Researcher: The surface this minibinder covers on the ribonuclease VapC is mostly helical, with some adjoining loops, and it mixes hydrophobic side chains with charged ones.

The target sequence is: MMLLDTVVLSELRKARPNPGVVAYLKSQAAETVFLSALTIGEIEAGIERQRRVAPEFAGELARWLALMELQFAPFILPVTPAIAKLWGRLCVQTGNKGIDNLIAATALCHNLTVVTRNVKDFELTGVRVFDPFSLPDAGGTAG

The starting binder, 69 residues long, is: EEVEVEVYIEEDDEKNRIWIYVRVGIRMYYIFSRKDKDNGTIIKPLLLDLILSMADGKKVRVRIYRRKR

The two are predicted to dock like this:
């Protein structure tokens, strides 16, 4: 069971996504892949930054995000009070108040592995992490 | 003027997954869907909206490639 971070999910809108990421995601059953509601918010913030300088591209990204929300709908995890309390503890323990601690808190509360490129950002949280960007073509190995 | 849109559909029965990706020139989007959902009636309008947005008001020619695993 896994929780994708924003960087991993954003590979799905690149012309040449990392082949390890694609192979890893293709190897997973539909019911094992989760998103945080925070990941939706992070992508929306990126879209908002684009609206003034590239409005047509921002609209394109918004349509892609709507498709992803529909496809993940039952598996988009909210921030609950239990997750928020754990986040508060992690912020003190790690000395960091960033979104990564909220992702880690979500994963810890749901017993999920965080799938991320930024493994070091999670080291102090105690969450399990996996970096699919470091995989070779996983046609034979991820399966 | 006309733009070509390629749609690739890969089905995986073991994983209960349909993998869709859409390409227009250098822009590509990956979408994966649960096979058992009634997504055909809901996802098609949204996918069409994405395709038309990628075409930027130009006439489109759609090619569909389908593969089952």
């Amino acid at each position: 069971m896994m929780l994708l971070d924003t960087v991993v999910l954003s590979e799905l809108r690149k012309a040449r996504p990392n082949p390890g990421v694609v192979a890893y995601l293709k190897s997973q059953a539909a019911e094992t892949v989760f998103l945080s509601a925070l990941t939706i918010g992070e992508i929306e913030a990126g879209i908002e930054r684009q609206r003034r300088v590239a409005p047509e591209f921002a609209g394109e990204l918004a349509r892609w995000l709507a498709l992803m929300e529909l496809q993940f709908a039952p598996f988009i995890l909210p921030v609950t009070p239990a997750i928020a309390k754990l986040w508060g503890r992690l912020c003190v323990q790690t000395g960091n108040k960033g979104i990564d601690n909220l992702i880690a808190a979500t994963a810890l509360c749901h017993n999920l592995t965080v799938v991320t490129r930024n493994v070091k950002d999670f080291e102090l949280t105690g969450v399990r992490v996996f970096d699919p960007f470091s995989l070779p073509d996983a046609g034979g190995t991820a399966g | 003027e006309e733009v070509e849109v390629e749609v690739y559909i890969e089905e995986d029965d073991e994983k209960n997954r349909i993998w869709i990706y859409v390409r227009v020139g250098i822009r590509m989007y990956y979408i994966f869907s649960r096979k058992d959902k009634d997504n055909g009636t809901i996802i098609k309008p949204l996918l069409l909206d994405l395709i038309l947005s990628m075409a930027d008001g130009k006439k489109v020619r759609v090619r569909i490639y389908r593969r089952k695993r």

Modeller: The structures and outcomes here are all predictions, untested by experiment. Each candidate is made from the incumbent, the best design so far, and compared with it.

Researcher: Binder loop residue D56 sits near the target's E56, another negative charge. Evaluate the effect of D56->R on affinity.

Modeller: Predicted affinity increases, and this candidate becomes the incumbent. The arginine lies against target E56 and forms salt bridges with it and E60. The gain probably comes from turning repulsion into attraction.

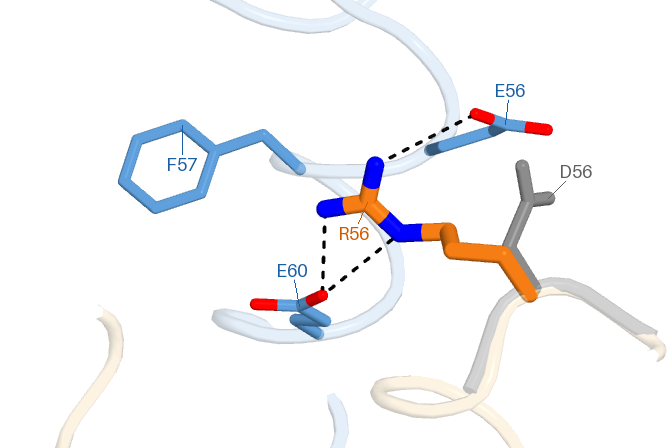
D56->R beside target E56, F57 and E60, with the old side chain gray, the new one orange and target residues blue. Only one of the repeated predictions is pictured each time, with dashes for its possible hydrogen bonds; the text counts only contacts that most of the models share.

Researcher: S33, on the binder's third strand, touches and hydrogen-bonds to target Q71. Is S33->V going to bind worse?

Modeller: No, it is predicted to bind better, so it is carried forward. Valine only grazes target Q71, but binder F32 now meets that residue and binder D49 reaches target R63, while binder K15 leaves target A29. Valine's preference for strands may outweigh the lost hydrogen bond.

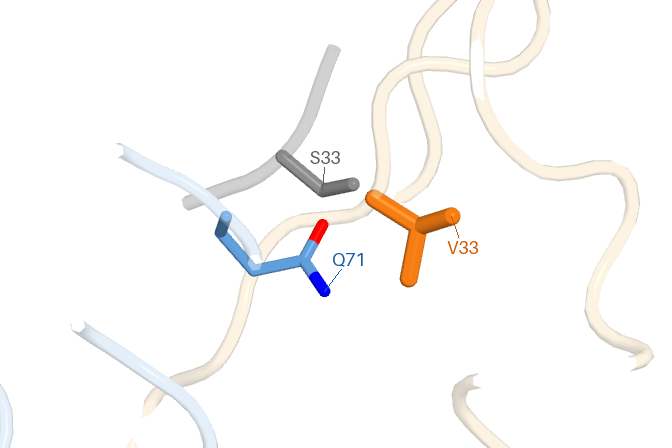
S33->V beside target Q71.

Researcher: Binder Y29, on the same strand, contacts target R13, E60, L61 and W64 and hydrogen-bonds to E60. I'm curious whether Y29->F holds the target more firmly than the incumbent does.

Modeller: No, about as firmly in the prediction, so tyrosine stays. Phenylalanine loses the hydrogen bond but keeps the same neighbours, suggesting that the ring matters more than its hydroxyl.

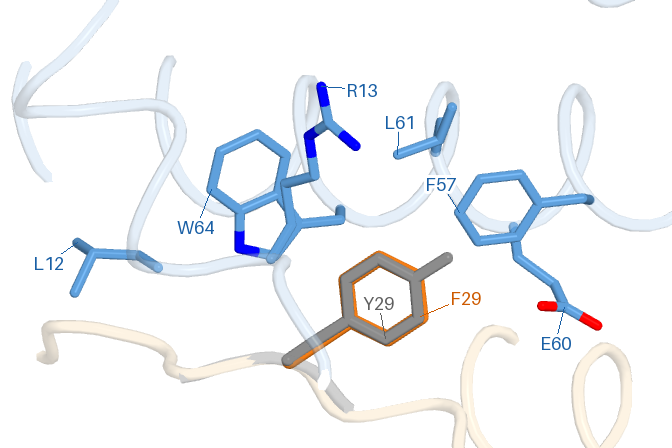
Y29->F among target R13, E60, L61 and W64.

Researcher: In the incumbent, R56 rests against target E56 and pairs with E60. Tell me whether R56->M gains or loses affinity.

Modeller: It loses predicted affinity, and arginine remains. Methionine still touches target E56 but cannot form a salt bridge, so a long side chain alone seems insufficient beside these acids.

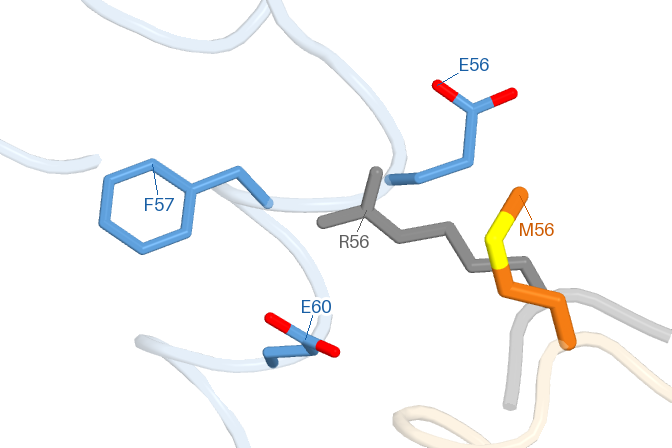
R56->M beside target E56, F57 and E60.

Researcher: M28, on the binder's third strand, only brushes target L12, R13, K14 and A15. Choose one label for M28->L: beneficial, detrimental, or neutral.

Modeller: Neutral, as modelled, and the incumbent stands. Leucine picks up contact with target P17, but exchanging one hydrophobic side chain for another apparently offers little beside this loop.

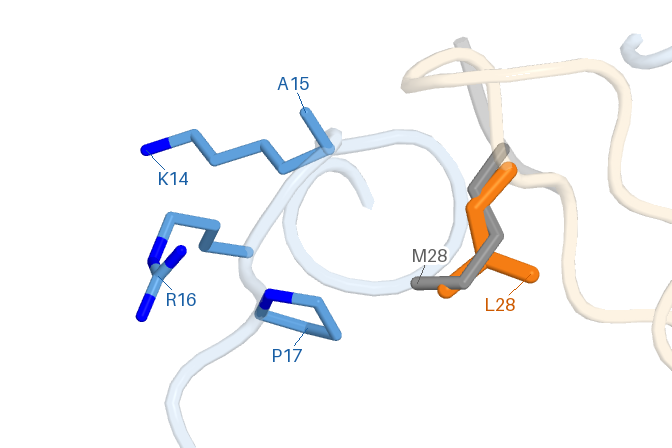
M28->L beside target K14, A15, R16 and P17.

Researcher: S53, on the binder's helix, lies against target R63. Does binding survive S53->R intact?

Modeller: No, predicted binding weakens sharply, so serine stays. No reliable bound arrangement emerges from which to read new contacts. A bulky positive side chain may crowd and repel target R63.

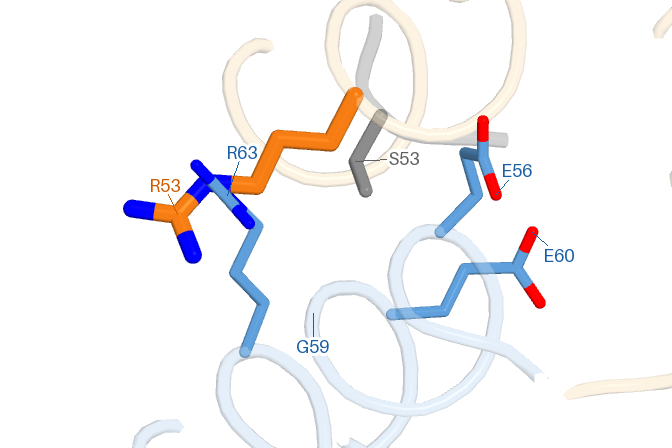
S53->R laid onto the earlier design's pose, near target E56, G59, E60 and R63.

Researcher: Binder L50, on that helix, nestles against target E60, R63 and L67. Evaluate the effect of L50->V.

Modeller: Computed affinity decreases greatly, and the candidate is dropped. Its placement on the target is uncertain. Valine is shorter and less suited to helices, so it could both leave a gap and unsettle the backbone.

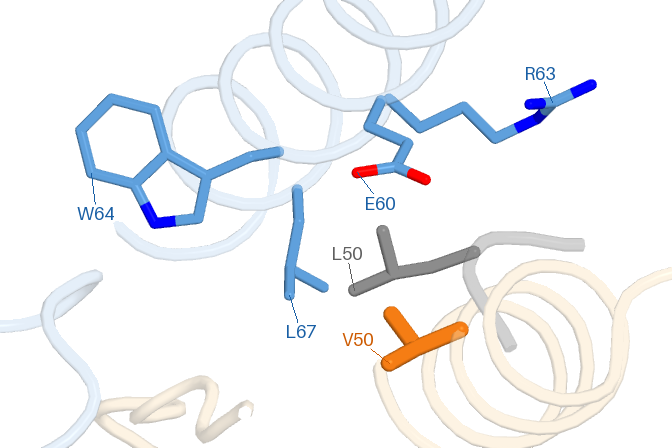
L50->V near target E60, R63, W64 and L67.

Researcher: L47, also on the binder's helix, has only glancing contact with target L67. Is L47->Y going to bind worse?

Modeller: Yes, far worse by prediction, so leucine remains. Tyrosine actually makes fuller contact with target L67, and the contacts do not explain so large a loss. The ring might disturb the binder's own packing.

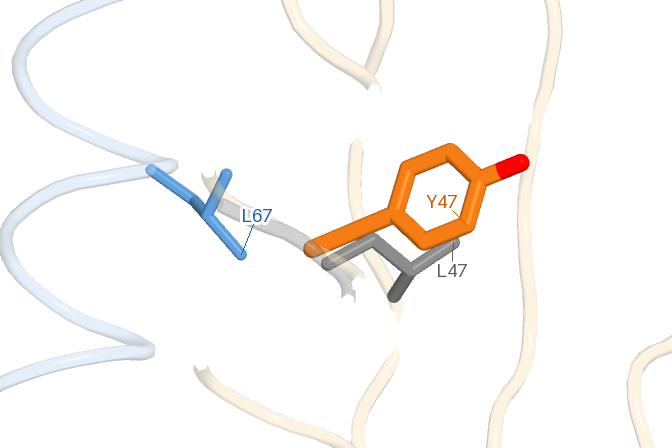
L47->Y beside target L67.

Researcher: W19, on the binder's second strand, covers target L12, L25 and K26. I'd appreciate your insight on whether W19->F binds more firmly.

Modeller: No, it is expected to bind about as firmly, and tryptophan stays. The smaller ring touches target V22 and K26, while binder F32 takes up contact with target L25, which may compensate.

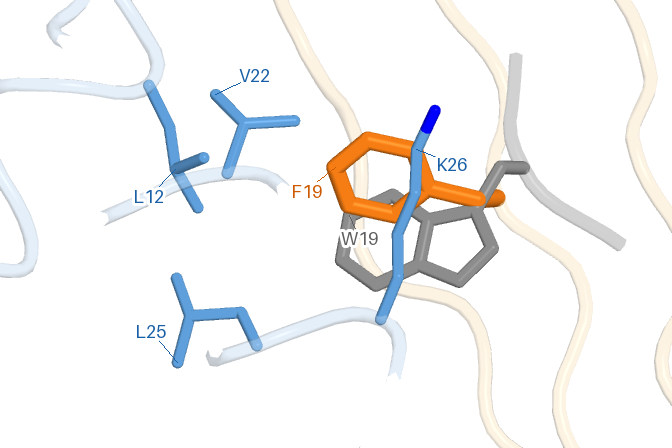
W19->F among target L12, V22, L25 and K26.

Researcher: M54, on the binder's helix, leans on target E60. Tell me whether M54->R gains or loses affinity.

Modeller: It loses a great deal of predicted affinity and is set aside, with no dependable picture of the complex. Although target E60 is acidic, target R13 and W64 are also nearby, so an uncharged side chain may fit this spot better.

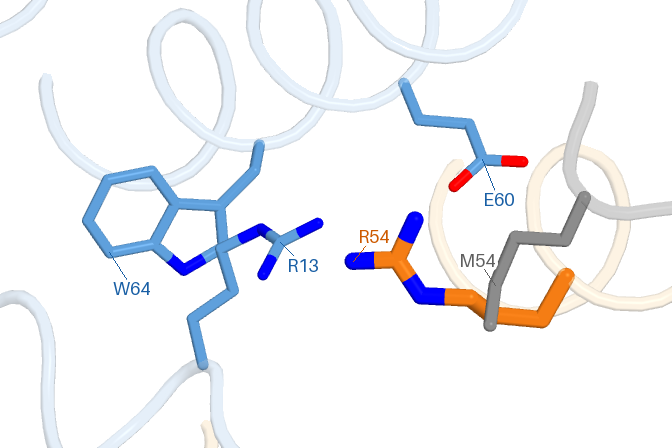
M54->R near target R13, E60 and W64.

Researcher: Binder M28 still just skims the target from L12 to A15. Is M28->S beneficial, detrimental, or neutral?

Modeller: Beneficial in the prediction, making this the new incumbent. Serine hydrogen-bonds to the backbone of target K14. Binder R34 also gains a backbone hydrogen bond to target Q71 while leaving A30 and F75. A small polar group probably suits the loop's exposed backbone better than methionine or leucine does.

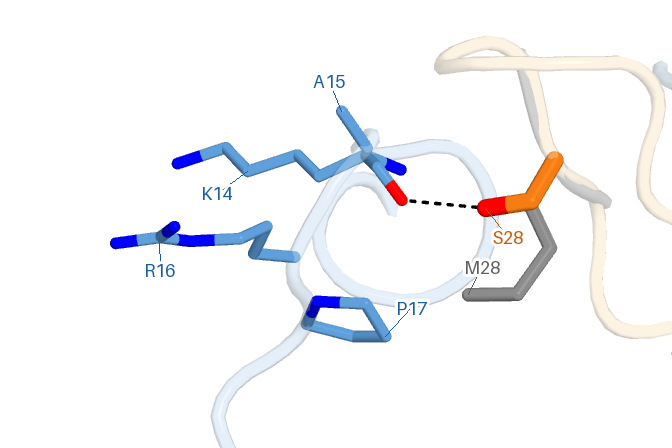
M28->S beside target K14, A15, R16 and P17.

Researcher: R17, on the binder's second strand, touches target K26 and hydrogen-bonds to the backbone of target L25, K26 and Q28. Does binding survive R17->L intact?

Modeller: Yes, essentially intact as modelled, though the incumbent keeps arginine. Leucine gives up those bonds and meets target A30. Surface hydrogen bonds compete with water, which may explain why they are replaceable here.

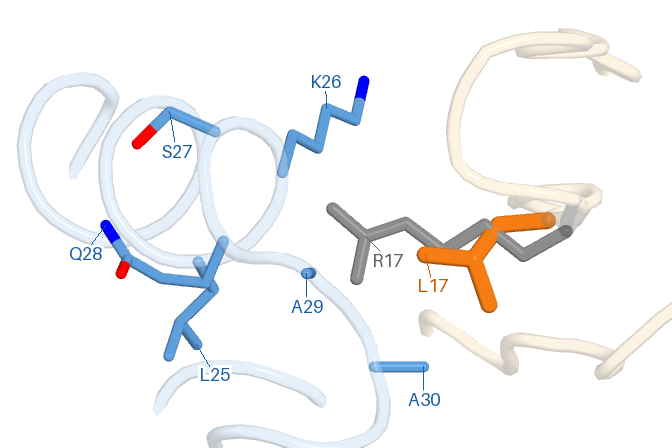
R17->L along target L25 through A30.

Researcher: Y30, on the binder's third strand, pairs backbone to backbone with target L12, has a backbone hydrogen bond to W64, and lies against target L12, P17 and V22. Evaluate the effect of Y30->K.

Modeller: Predicted affinity falls steeply, and tyrosine stays. The candidate finds no convincing position on the target. Lysine could in principle make the same backbone bonds, so the likely problem is replacing a ring with a charge on a hydrophobic patch.

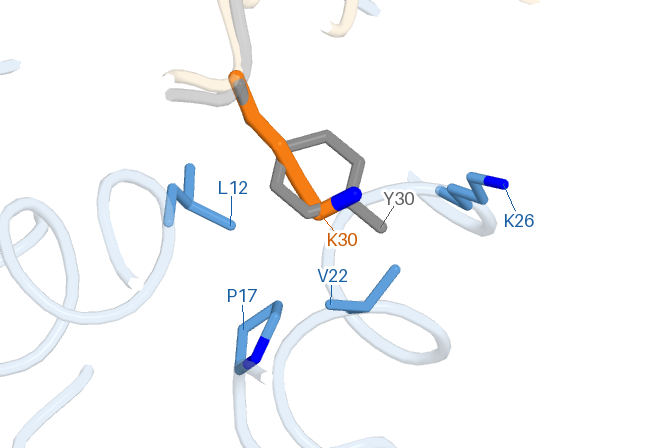
Y30->K near target L12, P17, V22 and K26.

Researcher: Binder S28 hydrogen-bonds to the backbone of target K14. Is S28->Y going to bind worse?

Modeller: Yes, it is predicted to bind much worse, so serine is retained. Tyrosine touches target A15 and loses the hydrogen bond, as does binder N39 with target Q71. Methionine and leucine also lack serine's bond, so the ring's bulk may add a penalty of its own.

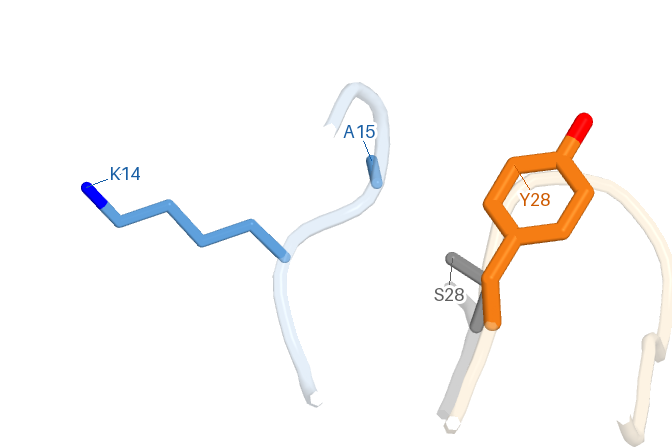
S28->Y beside target K14 and A15.

Researcher: Binder R56 currently lies against target E56 and forms salt bridges with it and E60. I'm curious whether R56->K holds the target more firmly.

Modeller: No, less firmly in the prediction, and arginine stays. Lysine keeps the charge but scarcely reaches target E56, and the salt bridges disappear. Arginine's longer reach and broader charged tip seem to matter.

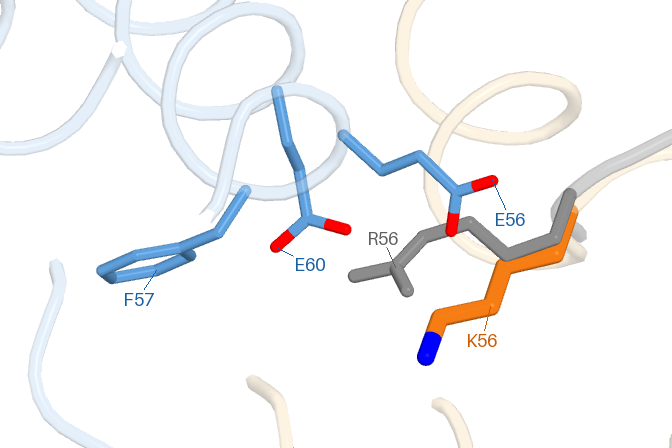
R56->K beside target E56, F57 and E60.

Researcher: F32, on the binder's third strand, contacts target A30, Q71 and F72. Tell me whether F32->V gains or loses affinity.

Modeller: Neither; computed affinity is about unchanged, and the incumbent stands. Valine keeps only the contact with target F72. That hydrophobic contact, from a residue well suited to strands, may be enough.

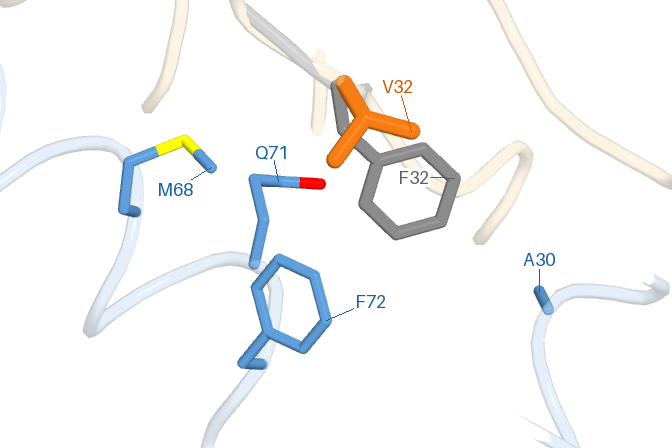
F32->V among target A30, M68, Q71 and F72.

Researcher: Back on the binder's helix, L47 grazes target L67. Choose one label for L47->R: beneficial, detrimental, or neutral.

Modeller: Strongly detrimental by prediction, so leucine stays. The complex is too uncertain to assign contacts. Since tyrosine also fares badly here, leucine may be supporting the binder's fold in a way that larger, more polar residues cannot.

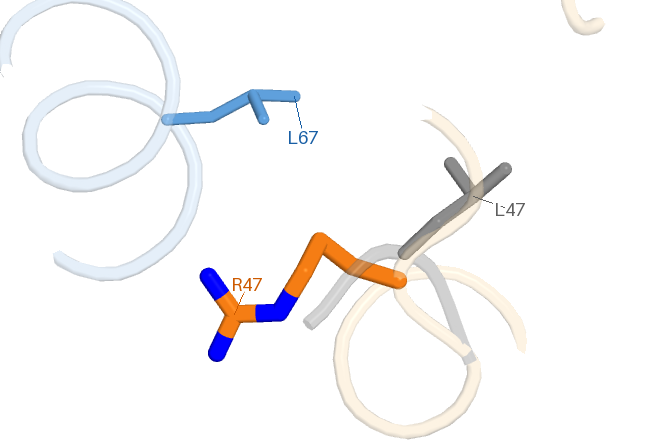
L47->R near target L67.

Researcher: Binder L50 sits against target E60, R63 and L67. Does binding survive L50->K intact?

Modeller: No, modelled binding weakens greatly, and the candidate is discarded without a trustworthy bound structure. Lysine would bring charge near target R63 and L67. Together with the valine result, this suggests that both leucine's shape and its hydrophobicity count.

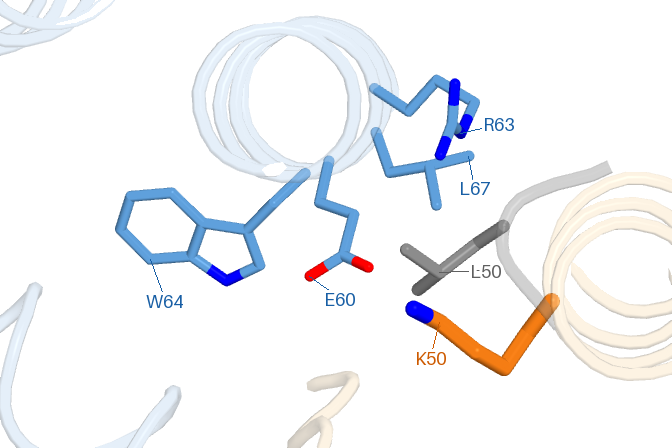
L50->K near target E60, R63, W64 and L67.

Researcher: Binder S53 touches target R63. Evaluate the effect of S53->Y on affinity.

Modeller: Predicted affinity decreases, so serine remains. Tyrosine spreads across target E56, G59, E60 and R63, but contacts shift elsewhere: among other changes, binder Y29 loses target L61 and binder F32 loses target Q71. As with arginine, bulk here may disturb how the binder sits.

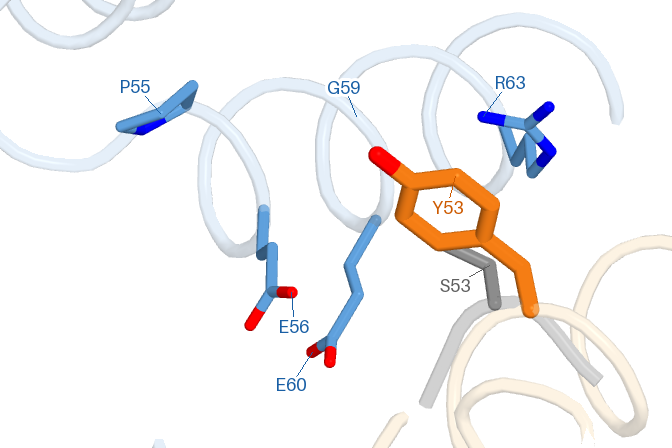
S53->Y beside target E56, G59, E60 and R63.

Researcher: Which design is best overall?

Modeller: The one carrying M28->S/S33->V/D56->R. It is predicted to bind far better than the start, with a confidently modelled interface.

Its sequence is: EEVEVEVYIEEDDEKNRIWIYVRVGIRSYYIFVRKDKDNGTIIKPLLLDLILSMARGKKVRVRIYRRKR

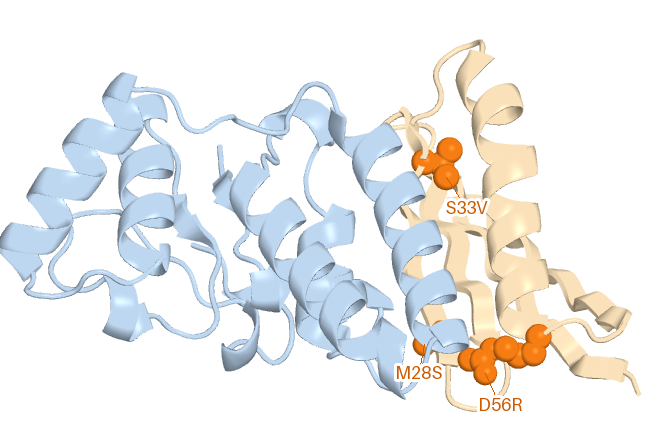
The whole final complex, with the target pale blue, the binder pale orange and the side chains of M28->S/S33->V/D56->R as orange spheres.

Researcher: What does this target want from a binder?

Modeller: The predictions favor an interface carried by the binder's third strand and helix. On the strand, they favor a small hydrogen-bonding residue at 28 for the backbone of target K14, an aromatic ring at 29 against target L61 and W64, tyrosine at 30 over target L12, P17 and V22, and valine over serine at 33. On the helix, they favor leucine at 47 and 50, a small residue at 53 and methionine at 54. In the following loop, arginine at 56 suits target E56 and E60 better than aspartate, methionine or lysine.

Binder positions 17, 19 and 32 each tolerate the smaller hydrophobic replacement tried. What the predictions disfavor is large side chains at 28, 47 and 53, shortening L50 to valine, and positive charge at 30, 47, 50, 53 or 54, even where a target acid lies close by.